# Shaping a minibinder for a Nocardia sigma factor

The starting design is a 63-residue minibinder that lays a short strand, a loop and its last helix against the target, an ECF family RNA polymerase sigma subunit from Nocardia fluminea. Structures and outcomes alike are computed, with binding judged from predicted complexes rather than measured.

Target sequence: MDTATVARFEASRNRLASIAYRLLGSAADAEDTVQDAFLRWQAADRDYVEVPEAWLTKIVTNLALDRLRSAKARHERAVGAWMPEPLLDGDPMLGPADTVEQRESVSLAVLTLMERLSPTERAVYVLHEAFAYRHAEIADILDITVSASQQHLHRARGRITVARTTVDVDHGAARRVVEAFVDAATSGRTDRLIALLTEDATGISDGAGGLAAKLIRYASPHRLATAVRAGFTPSPAKRRLAGGSPSMYAVVVNGCPALLVALGDRVLGVAVLEMRADKIAGMRSVAAPHRLGRLTAEWQRREHATPLVQSW

Starting design: DLEKLLKKDEIDAEDYAKVMKEKMKKNKNKDLFDDDSLSDDEIFDELEAFAYFFSYKLFYFIR

Here is the predicted structure of the unmutated complex.
Amino acid sequence: MDTATVARFEASRNRLASIAYRLLGSAADAEDTVQDAFLRWQAADRDYVEVPEAWLTKIVTNLALDRLRSAKARHERAVGAWMPEPLLDGDPMLGPADTVEQRESVSLAVLTLMERLSPTERAVYVLHEAFAYRHAEIADILDITVSASQQHLHRARGRITVARTTVDVDHGAARRVVEAFVDAATSGRTDRLIALLTEDATGISDGAGGLAAKLIRYASPHRLATAVRAGFTPSPAKRRLAGGSPSMYAVVVNGCPALLVALGDRVLGVAVLEMRADKIAGMRSVAAPHRLGRLTAEWQRREHATPLVQSW
Amino acid sequence: DLEKLLKKDEIDAEDYAKVMKEKMKKNKNKDLFDDDSLSDDEIFDELEAFAYFFSYKLFYFIR
């Protein structure tokens, strides 16, 4: 195996994974896509590749689009059970975060909205908004015209209505938000929870994978607050179901404040809080084990901050 | 009614809860439903909400 070939791929690996993750919304699929691109890079006639990073970007992007287009992947995403795989802040797969557009492009809300785009529209949006590629570069990557790239971006922007992403990646601010949420959620009072929510707040849960992989929707602040109060009130029965008394941590997930609930080293779930100014506009709860693999592994490798609740 | 709910892209939590409560009443686990201060429906609502957020194992107790 050529040492220079391997070194060039490794220098680009995190960027390639970040592109694939934004296109696919799955860390596992992104990892597979990058590995497939590596195999193609090893097999290519590299003497004719003038800019290896551009070539690899083209390969990864098109492999990710093939996955989106496949009947098998479309069936998985066309069933109402799809939710993005969440990632902890600091995971290199999250990619660039220097601009508001970059931070917004990896939020769970935007990843979910991108499901409404065609694969080509999604690729144009991601490459332009998150990775700052010019339309001429995108046209070459996707084998489309510059004019088509501009039109795809225009349509994508019209379909992605990102009104209010005001969360800075400040772990102190995230901790304060999550602490207020947990205090209200465990108070036994829905009025305290409702006070933290916008008037149009909603929630989505992946049902921990238990409803034939369907998503559960809480369509109003009252419905969300009622469910959160019911779920977060501790009881002996709930501790028996969990297998003990979980701890609760404030973390940052896909750029948003999030509650991580753990029993020892096992992550039971995360609740991601989508903020509008100082209020919660949405909650995304992820508890299905197949969506928590990479997040759990990363969390286990870290020293944890002091939990908000040591023993729930 | 469960078959119709499972055909939807997303399931409304209240619609699903009605169907599952009826199933659980027939197979009630006494260790989970032993709080005299709450009705069976209230206990179910609390356990269901907890399971959706943090544990899918509740569904192994439903037959």
């Amino acid at each position: 195996m050529d040492t220079a070939t391997v070194a060039r791929f490794e220098a680009s690996r995190n960027r390639l994974a970040s592109i694939a993750y934004r296109l696919l919304g799955s860390a596992a699929d992104a990892e597979d896509t990058v590995q497939d691109a590596f195999l193609r890079w090893q097999a290519a006639d590299r003497d004719y590749v003038e800019v290896p990073e551009a070539w690899l970007t083209k390969i990864v992007t098109n492999l990710a689009l093939d996955r989106l287009r496949s009947a098998k992947a479309r069936h998985e995403r066309a069933v109402g059970a799809w939710m993005p795989e969440p990632l902890l802040d600091g995971d290199p797969m999250l990619g660039p975060a220097d601009t508001v557009e970059q931070r917004e492009s990896v939020s769970l809300a935007v990843l979910t909205l991108m499901e409404r785009l065609s694969p080509t529209e999604r690729a144009v949006y991601v490459l332009h908004e998150a990775f700052a590629y010019r339309h001429a570069e995108i046209a070459d990557i996707l084998d489309i015209t510059v004019s088509a790239s501009q039109q795809h971006l225009h349509r994508a922007r019209g379909r992605i209505t990102v009104a209010r992403t005001t969360v800075d990646v400040d772990h102190g601010a995230a901790r304060r938000v999550v602490e207020a949420f947990v205090d209200a959620a465990t108070s036994g009072r829905t009025d305290r929870l409702i006070a933290l929510l916008t008037e149009d707040a909603t929630g989505i849960s992946d049902g921990a994978g238990g409803l034939a992989a369907k998503l559960i929707r809480y369509a109003s602040p009252h419905r969300l607050a009622t469910a959160v109060r019911a779920g977060f009130t501790p009881s002996p029965a709930k501790r028996r179901l969990a297998g003990g008394s979980p701890s609760m941590y404030a973390v940052v997930v896909n750029g948003c404040p999030a509650l991580l609930v753990a029993l020892g080293d096992r992550v039971l779930g995360v609740a991601v809080l989508e903020m509008r100014a100082d209020k919660i506009a949405g909650m995304r709860s992820v508890a299905a084990p197949h969506r928590l693999g990479r997040l759990t592994a990363e969390w286990q490798r870290r020293e944890h901050a002091t939990p908000l609740v040591q023993s729930w | 009614d469960l078959e119709k709910l499972l055909k939807k892209d997303e399931i409304d939590a209240e619609d699903y809860a009605k169907v599952m409560k009826e199933k659980m009443k027939k197979n009630k686990n006494k260790d989970l439903f032993d709080d005299d201060s709450l009705s069976d429906d209230e206990i179910f609502d609390e356990l269901e909400a907890f399971a959706y957020f943090f544990s899918y194992k509740l569904f192994y107790f439903i037959r």

Residues numbered up to 63 here are the binder's; all higher numbers are the target's. In the strand, Ile11 pairs backbone to backbone with Leu215 and Arg217. In the loop, Leu32 rests against Ala237 and Leu241. The last helix presents Phe50, Tyr52, Phe53 and Phe54 to a largely nonpolar surface, while Glu46 forms salt bridges with Arg229 and Lys238. This is the first working design.

## 1. Positions 11, 31 and 45

What do Ile11→Met, Asp31→Gln and Asp45→Ile do together?

Predicted affinity decreases, and the starting design stays. Ile11 paired with the target's strand, Asp31's backbone hydrogen-bonded to Arg240, and Asp45 grazed Ala230. The mutant cannot be placed reliably, so its contacts offer no explanation.

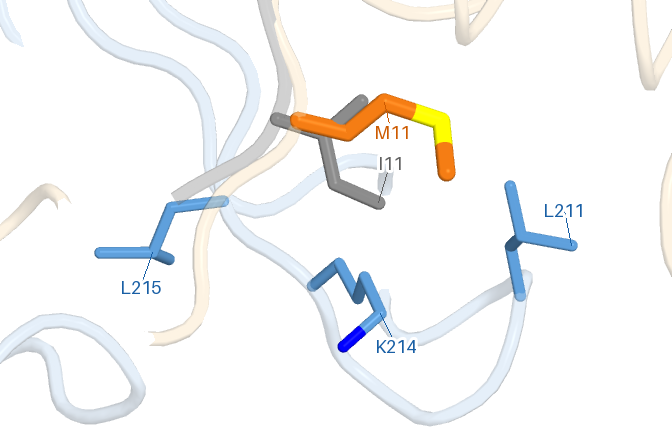
Ile11→Met near Leu211, Lys214 and Leu215, with the old side chain gray, the new one orange and target residues blue. Here and below, any dashes link polar atoms that lie close in one sampled model; the text counts only contacts that most of the models share.

## 2. Positions 36 and 52

How does a design with Asp36→Met and Tyr52→Ile fare?

It scores above the start and becomes the working design. Asp36 had no lasting partner, whereas Met36 lies against Pro236, Ala237 and Arg240. Ile52 keeps the backbone hydrogen bond to Ser205 but trades Gly207, Leu211 and Ile216 for Tyr218 as the binder repositions. Either new nonpolar contact could help.

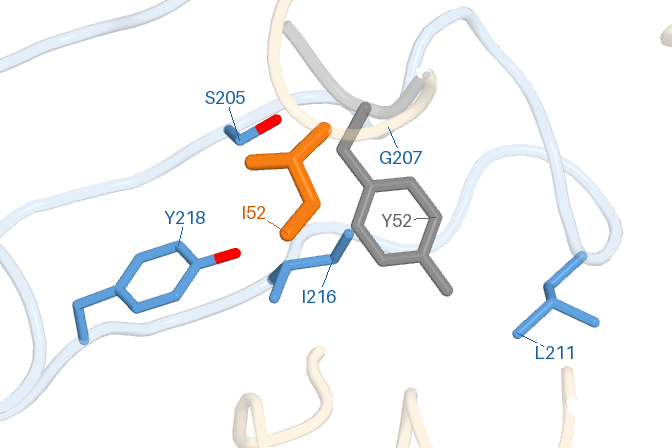
Tyr52→Ile among Ser205, Gly207, Leu211, Ile216 and Tyr218.

## 3. Positions 10 and 14

What follows from Glu10→Ile and Glu14→Asp?

Predicted affinity increases, and both mutations are kept. Ile10 gives up a salt bridge to Arg217, but still touches that residue and Leu215, and adds Ala81. Isoleucine's branched side chain suits strands, which may contribute. The shorter Asp14 preserves the salt bridge to Arg223.

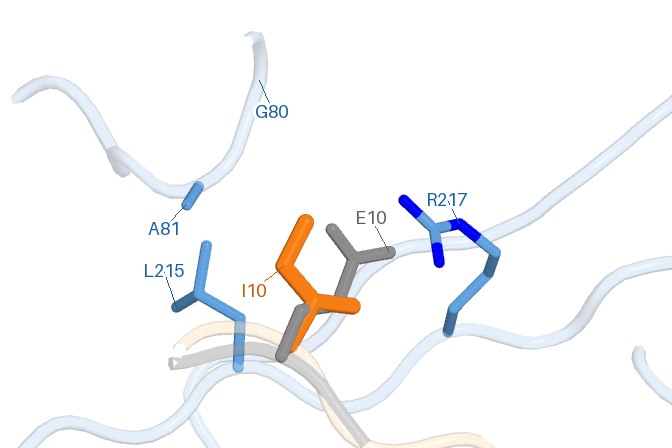
Glu10→Ile beside Gly80, Ala81, Leu215 and Arg217.

## 4. Positions 34, 45 and 48

Where do Asp34→Lys, Asp45→Glu and Glu48→Leu leave the binder?

This design scores above the working design and replaces it. Glu45 reaches Arg223 for a salt bridge that the shorter aspartate did not make, a plausible source of the gain. Leu48 loses glutamate's faint contact with Arg223, and neither residue at 34 engages the target steadily.

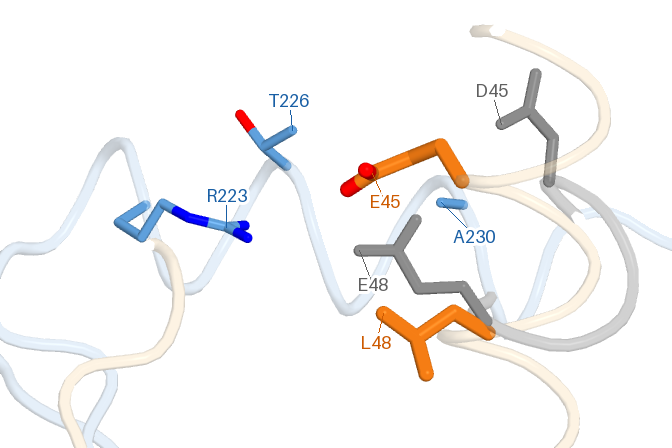
Asp45→Glu and Glu48→Leu near Arg223, Thr226 and Ala230.

## 5. Positions 9, 51 and 55

How do Asp9→Glu, Ala51→Met and Ser55→Val compare?

They score below the working design and are dropped. Glu9 keeps its backbone pairing with Leu215 while moving from Arg77 to Ala78 and Ala81, and Met51 reaches Leu241. Ser55 touched Leu268 and hydrogen-bonded to Ala287's backbone; valine has no hydroxyl and only brushes the target, which may outweigh the new contacts.

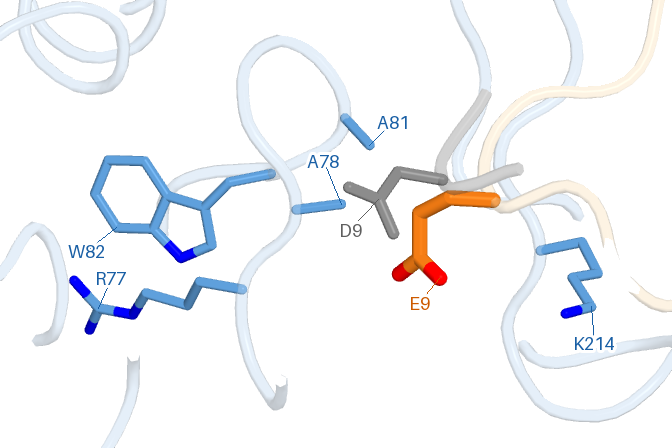
Asp9→Glu with Arg77, Ala78, Ala81, Trp82 and Lys214.

## 6. Positions 13, 16 and 46

What is the effect of Ala13→Arg, Tyr16→Phe and Glu46→Trp?

Predicted affinity decreases sharply, so none is kept. Trp46 touches Lys238 and Leu241 but forfeits glutamate's salt bridges to Arg229 and Lys238. Arg13 puts positive charge beside Arg223. Both changes seem ill suited to this basic surface. Phe16 retains Leu211 but loses Ile216.

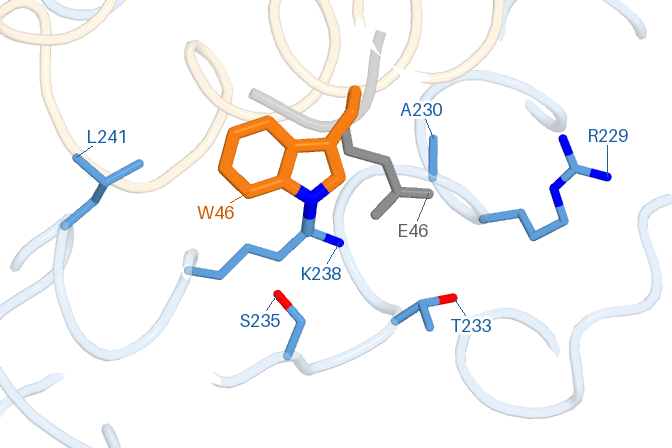
Glu46→Trp amid Arg229, Ala230, Thr233, Ser235, Lys238 and Leu241.

## 7. Positions 9, 32 and 50

What happens with Asp9→Ile, Leu32→Gly and Phe50→Trp?

The result scores far below the working design, which stands. Glycine removes the side chain that met Leu241. Trp50 keeps Lys238 and Leu241 but loses Ala242 and Trp312, perhaps fitting awkwardly. Ile9 stays paired with Leu215 and exchanges Arg77 for Ala78 and Trp82. The blame cannot be apportioned.

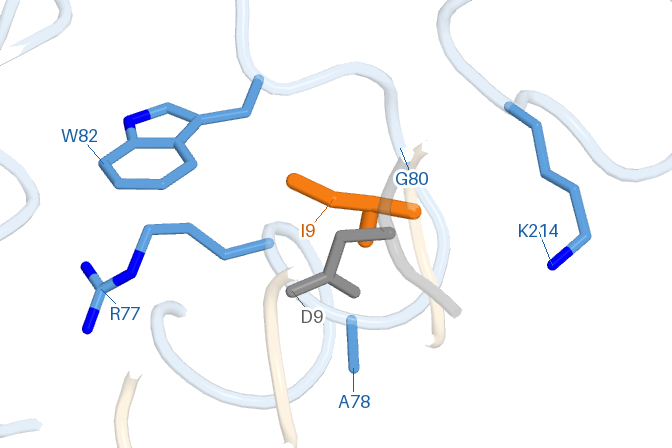
Asp9→Ile near Arg77, Ala78, Gly80, Trp82 and Lys214.

## 8. Positions 50 and 57

How does the interface respond to Phe50→Lys and Lys57→Glu?

A large decrease in predicted affinity rules this pair out. The binder moves, and Lys50 retains only Leu241 of phenylalanine's partners. A positive charge probably suits this mostly nonpolar site beside Lys238 poorly. Position 57 has no lasting contact before or after.

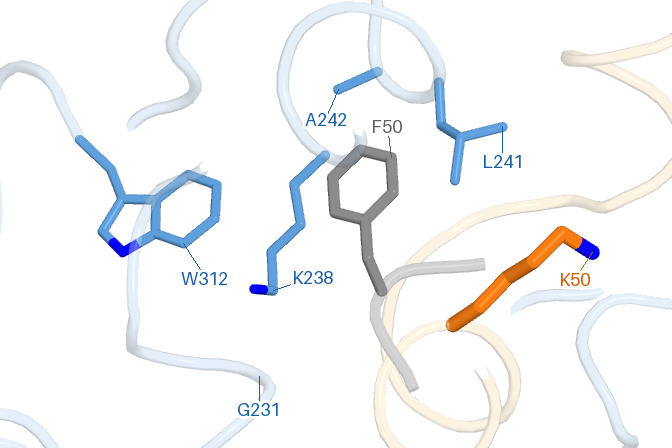
Phe50→Lys with Gly231, Lys238, Leu241, Ala242 and Trp312.

## 9. Positions 50 and 56

What about Phe50→Leu with Tyr56→Asp?

Predicted affinity increases, giving a new working design. Leu50 holds Lys238 and Leu241 while releasing Ala242 and Trp312, so those last contacts appear dispensable. As the binder resettles, position 56 leaves Leu241 for a target loop: Asp56 pairs with Gly207's backbone, touches Ala208 and Gly210, and hydrogen-bonds to Leu211's backbone. A small polar residue plausibly suits these exposed backbone groups.

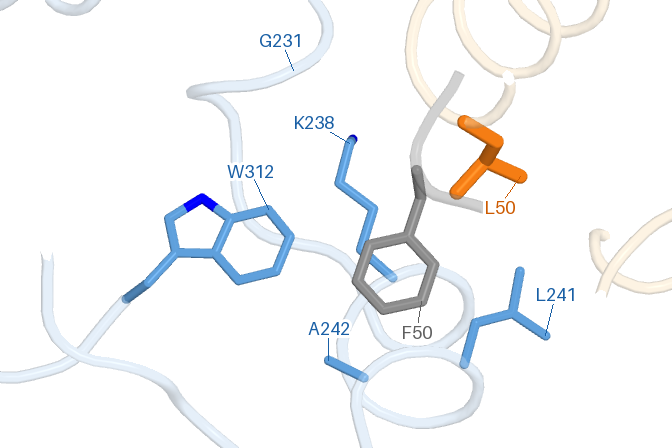
Phe50→Leu with Gly231, Lys238, Leu241, Ala242 and Trp312.

## 10. Positions 16, 50 and 55

What comes of Tyr16→Phe, Leu50→Met and Ser55→Gly?

The design scores above its parent, and all three carry forward. Flexible Met50 adds Ala237 to leucine's contacts, and nearby Lys34 now meets Arg240 and bonds to it through the backbone. Phe16 keeps Ile216. Gly55 surrenders serine's hydrogen bond, by now made to Gly207, so a hydroxyl here is not essential.

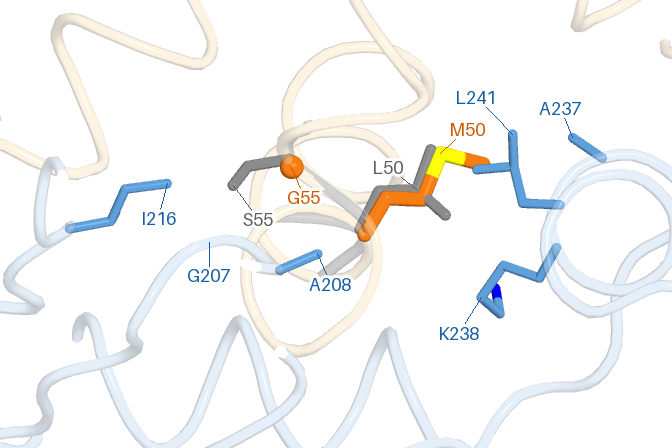
Leu50→Met and Ser55→Gly with Gly207, Ala208, Ile216, Ala237, Lys238 and Leu241.

## 11. Positions 32 and 49

How do Leu32→Val and Ala49→Trp perform?

Predicted affinity decreases, and both are discarded. Trp49 extends beyond Ala230 to Ala227, Gly231, Lys238 and Trp312. However, the shorter Val32 loses Leu241 and the backbone bond to Arg240, and Phe33 and Lys34 lose contacts too. The loosened loop may cost more than tryptophan adds.

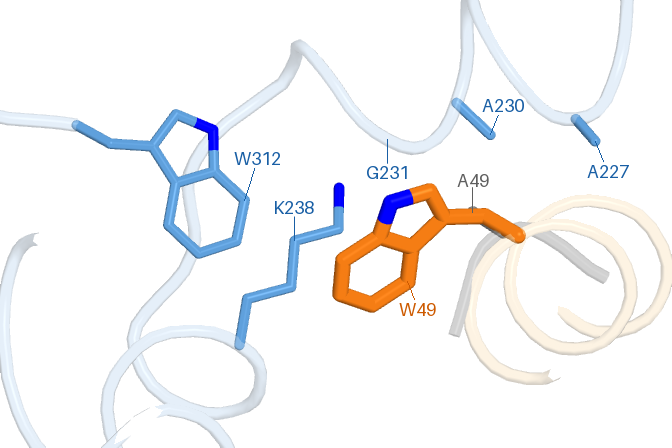
Ala49→Trp among Ala227, Ala230, Gly231, Lys238 and Trp312.

## 12. Positions 57 and 58

What changes with Lys57→Leu and Leu58→Gly?

This design scores below the working design and is set aside. Leu57 still touches Leu241 and removes a positive charge near Arg266, but cannot make lysine's hydrogen bond to the Leu241 backbone. Gly58 loses a marginal contact and may weaken the helix. Leu32 also slips off Ala237 and Leu241.

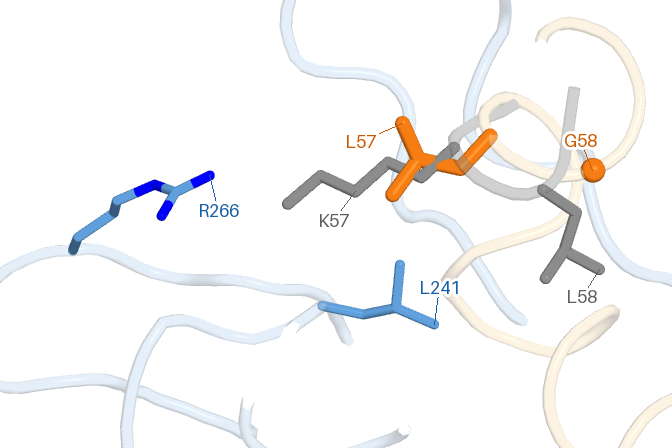
Lys57→Leu and Leu58→Gly near Leu241 and Arg266.

## 13. Positions 32, 49 and 54

What results from Leu32→Ile, Ala49→Lys and Phe54→Ser?

Predicted affinity decreases steeply, leaving the working design in place. Lys49 still meets Ala230, but the binder shifts and Ile32 disengages. Ser54 only skims Leu241, where phenylalanine covered it and Ala242. Uncovering this nonpolar patch is a likely cause.

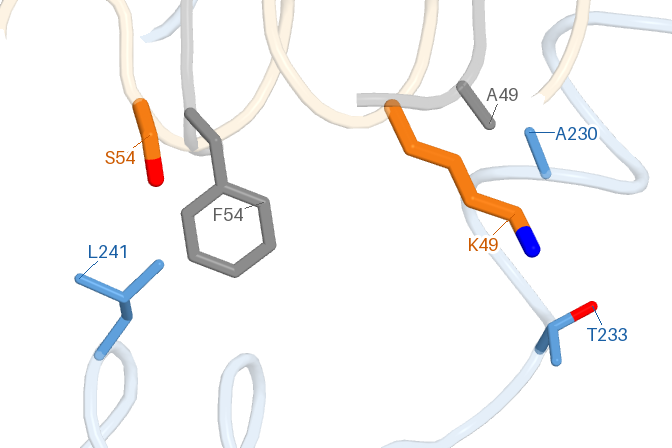
Ala49→Lys and Phe54→Ser near Ala230, Thr233 and Leu241, with the old binder laid onto the new pose.

## 14. Positions 7 and 34

How does the binder fare with Lys7→Arg and Lys34→Leu?

It scores far below the working design, and neither mutation is kept. Position 7 just grazes Lys214 either way. Leu34 loses lysine's contact and backbone bond with Arg240, while Leu32 and Met36 also lose partners. Because leucine could make the same backbone bond, an altered loop shape is a possible explanation.

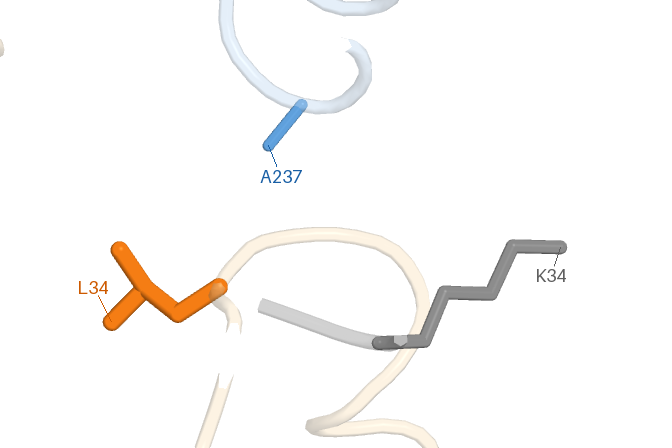
Lys34→Leu near Ala237, with the old binder laid onto the new pose.

## What the target wants

Design 10 is the best overall, with a confidently modelled interface and predicted affinity far above the start.

Final design: DLEKLLKKDIIDADDFAKVMKEKMKKNKNKDLFKDMSLSDDEIFEELLAMAIFFGDKLFYFIR

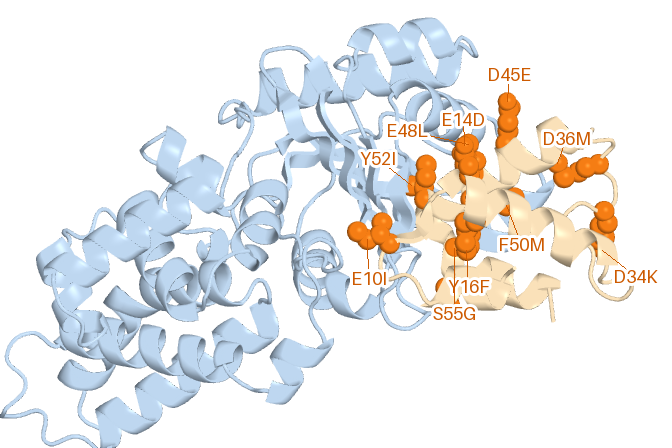
The final complex, target pale blue and binder pale orange, with side chains that differ from the start as orange spheres.

Mutations always came in groups, so single-position preferences are inferences. The predictions favor backbone pairing from positions 9, 11 and 13 to Leu215 and Arg217, with isoleucine at 10. They favor acids at 14, 45 and 46, facing Arg223, Arg229 and Lys238, and Asp56 at the Gly207 loop.

Nonpolar contact comes from Ile52 against Tyr218, Ala227 and Met283, and Phe53 against the sheet around Val261. The stretch from Pro236 to Ala242 is best covered by Leu32, Met36, Phe54 and methionine or leucine at 50, with Lys34 and Lys57 adding hydrogen bonds.

The predictions argue against arginine at 13, tryptophan at 46, lysine or tryptophan at 50 and serine at 54. Above all, they disfavor loosening the loop around Leu32: every design that replaced this residue scored below its parent.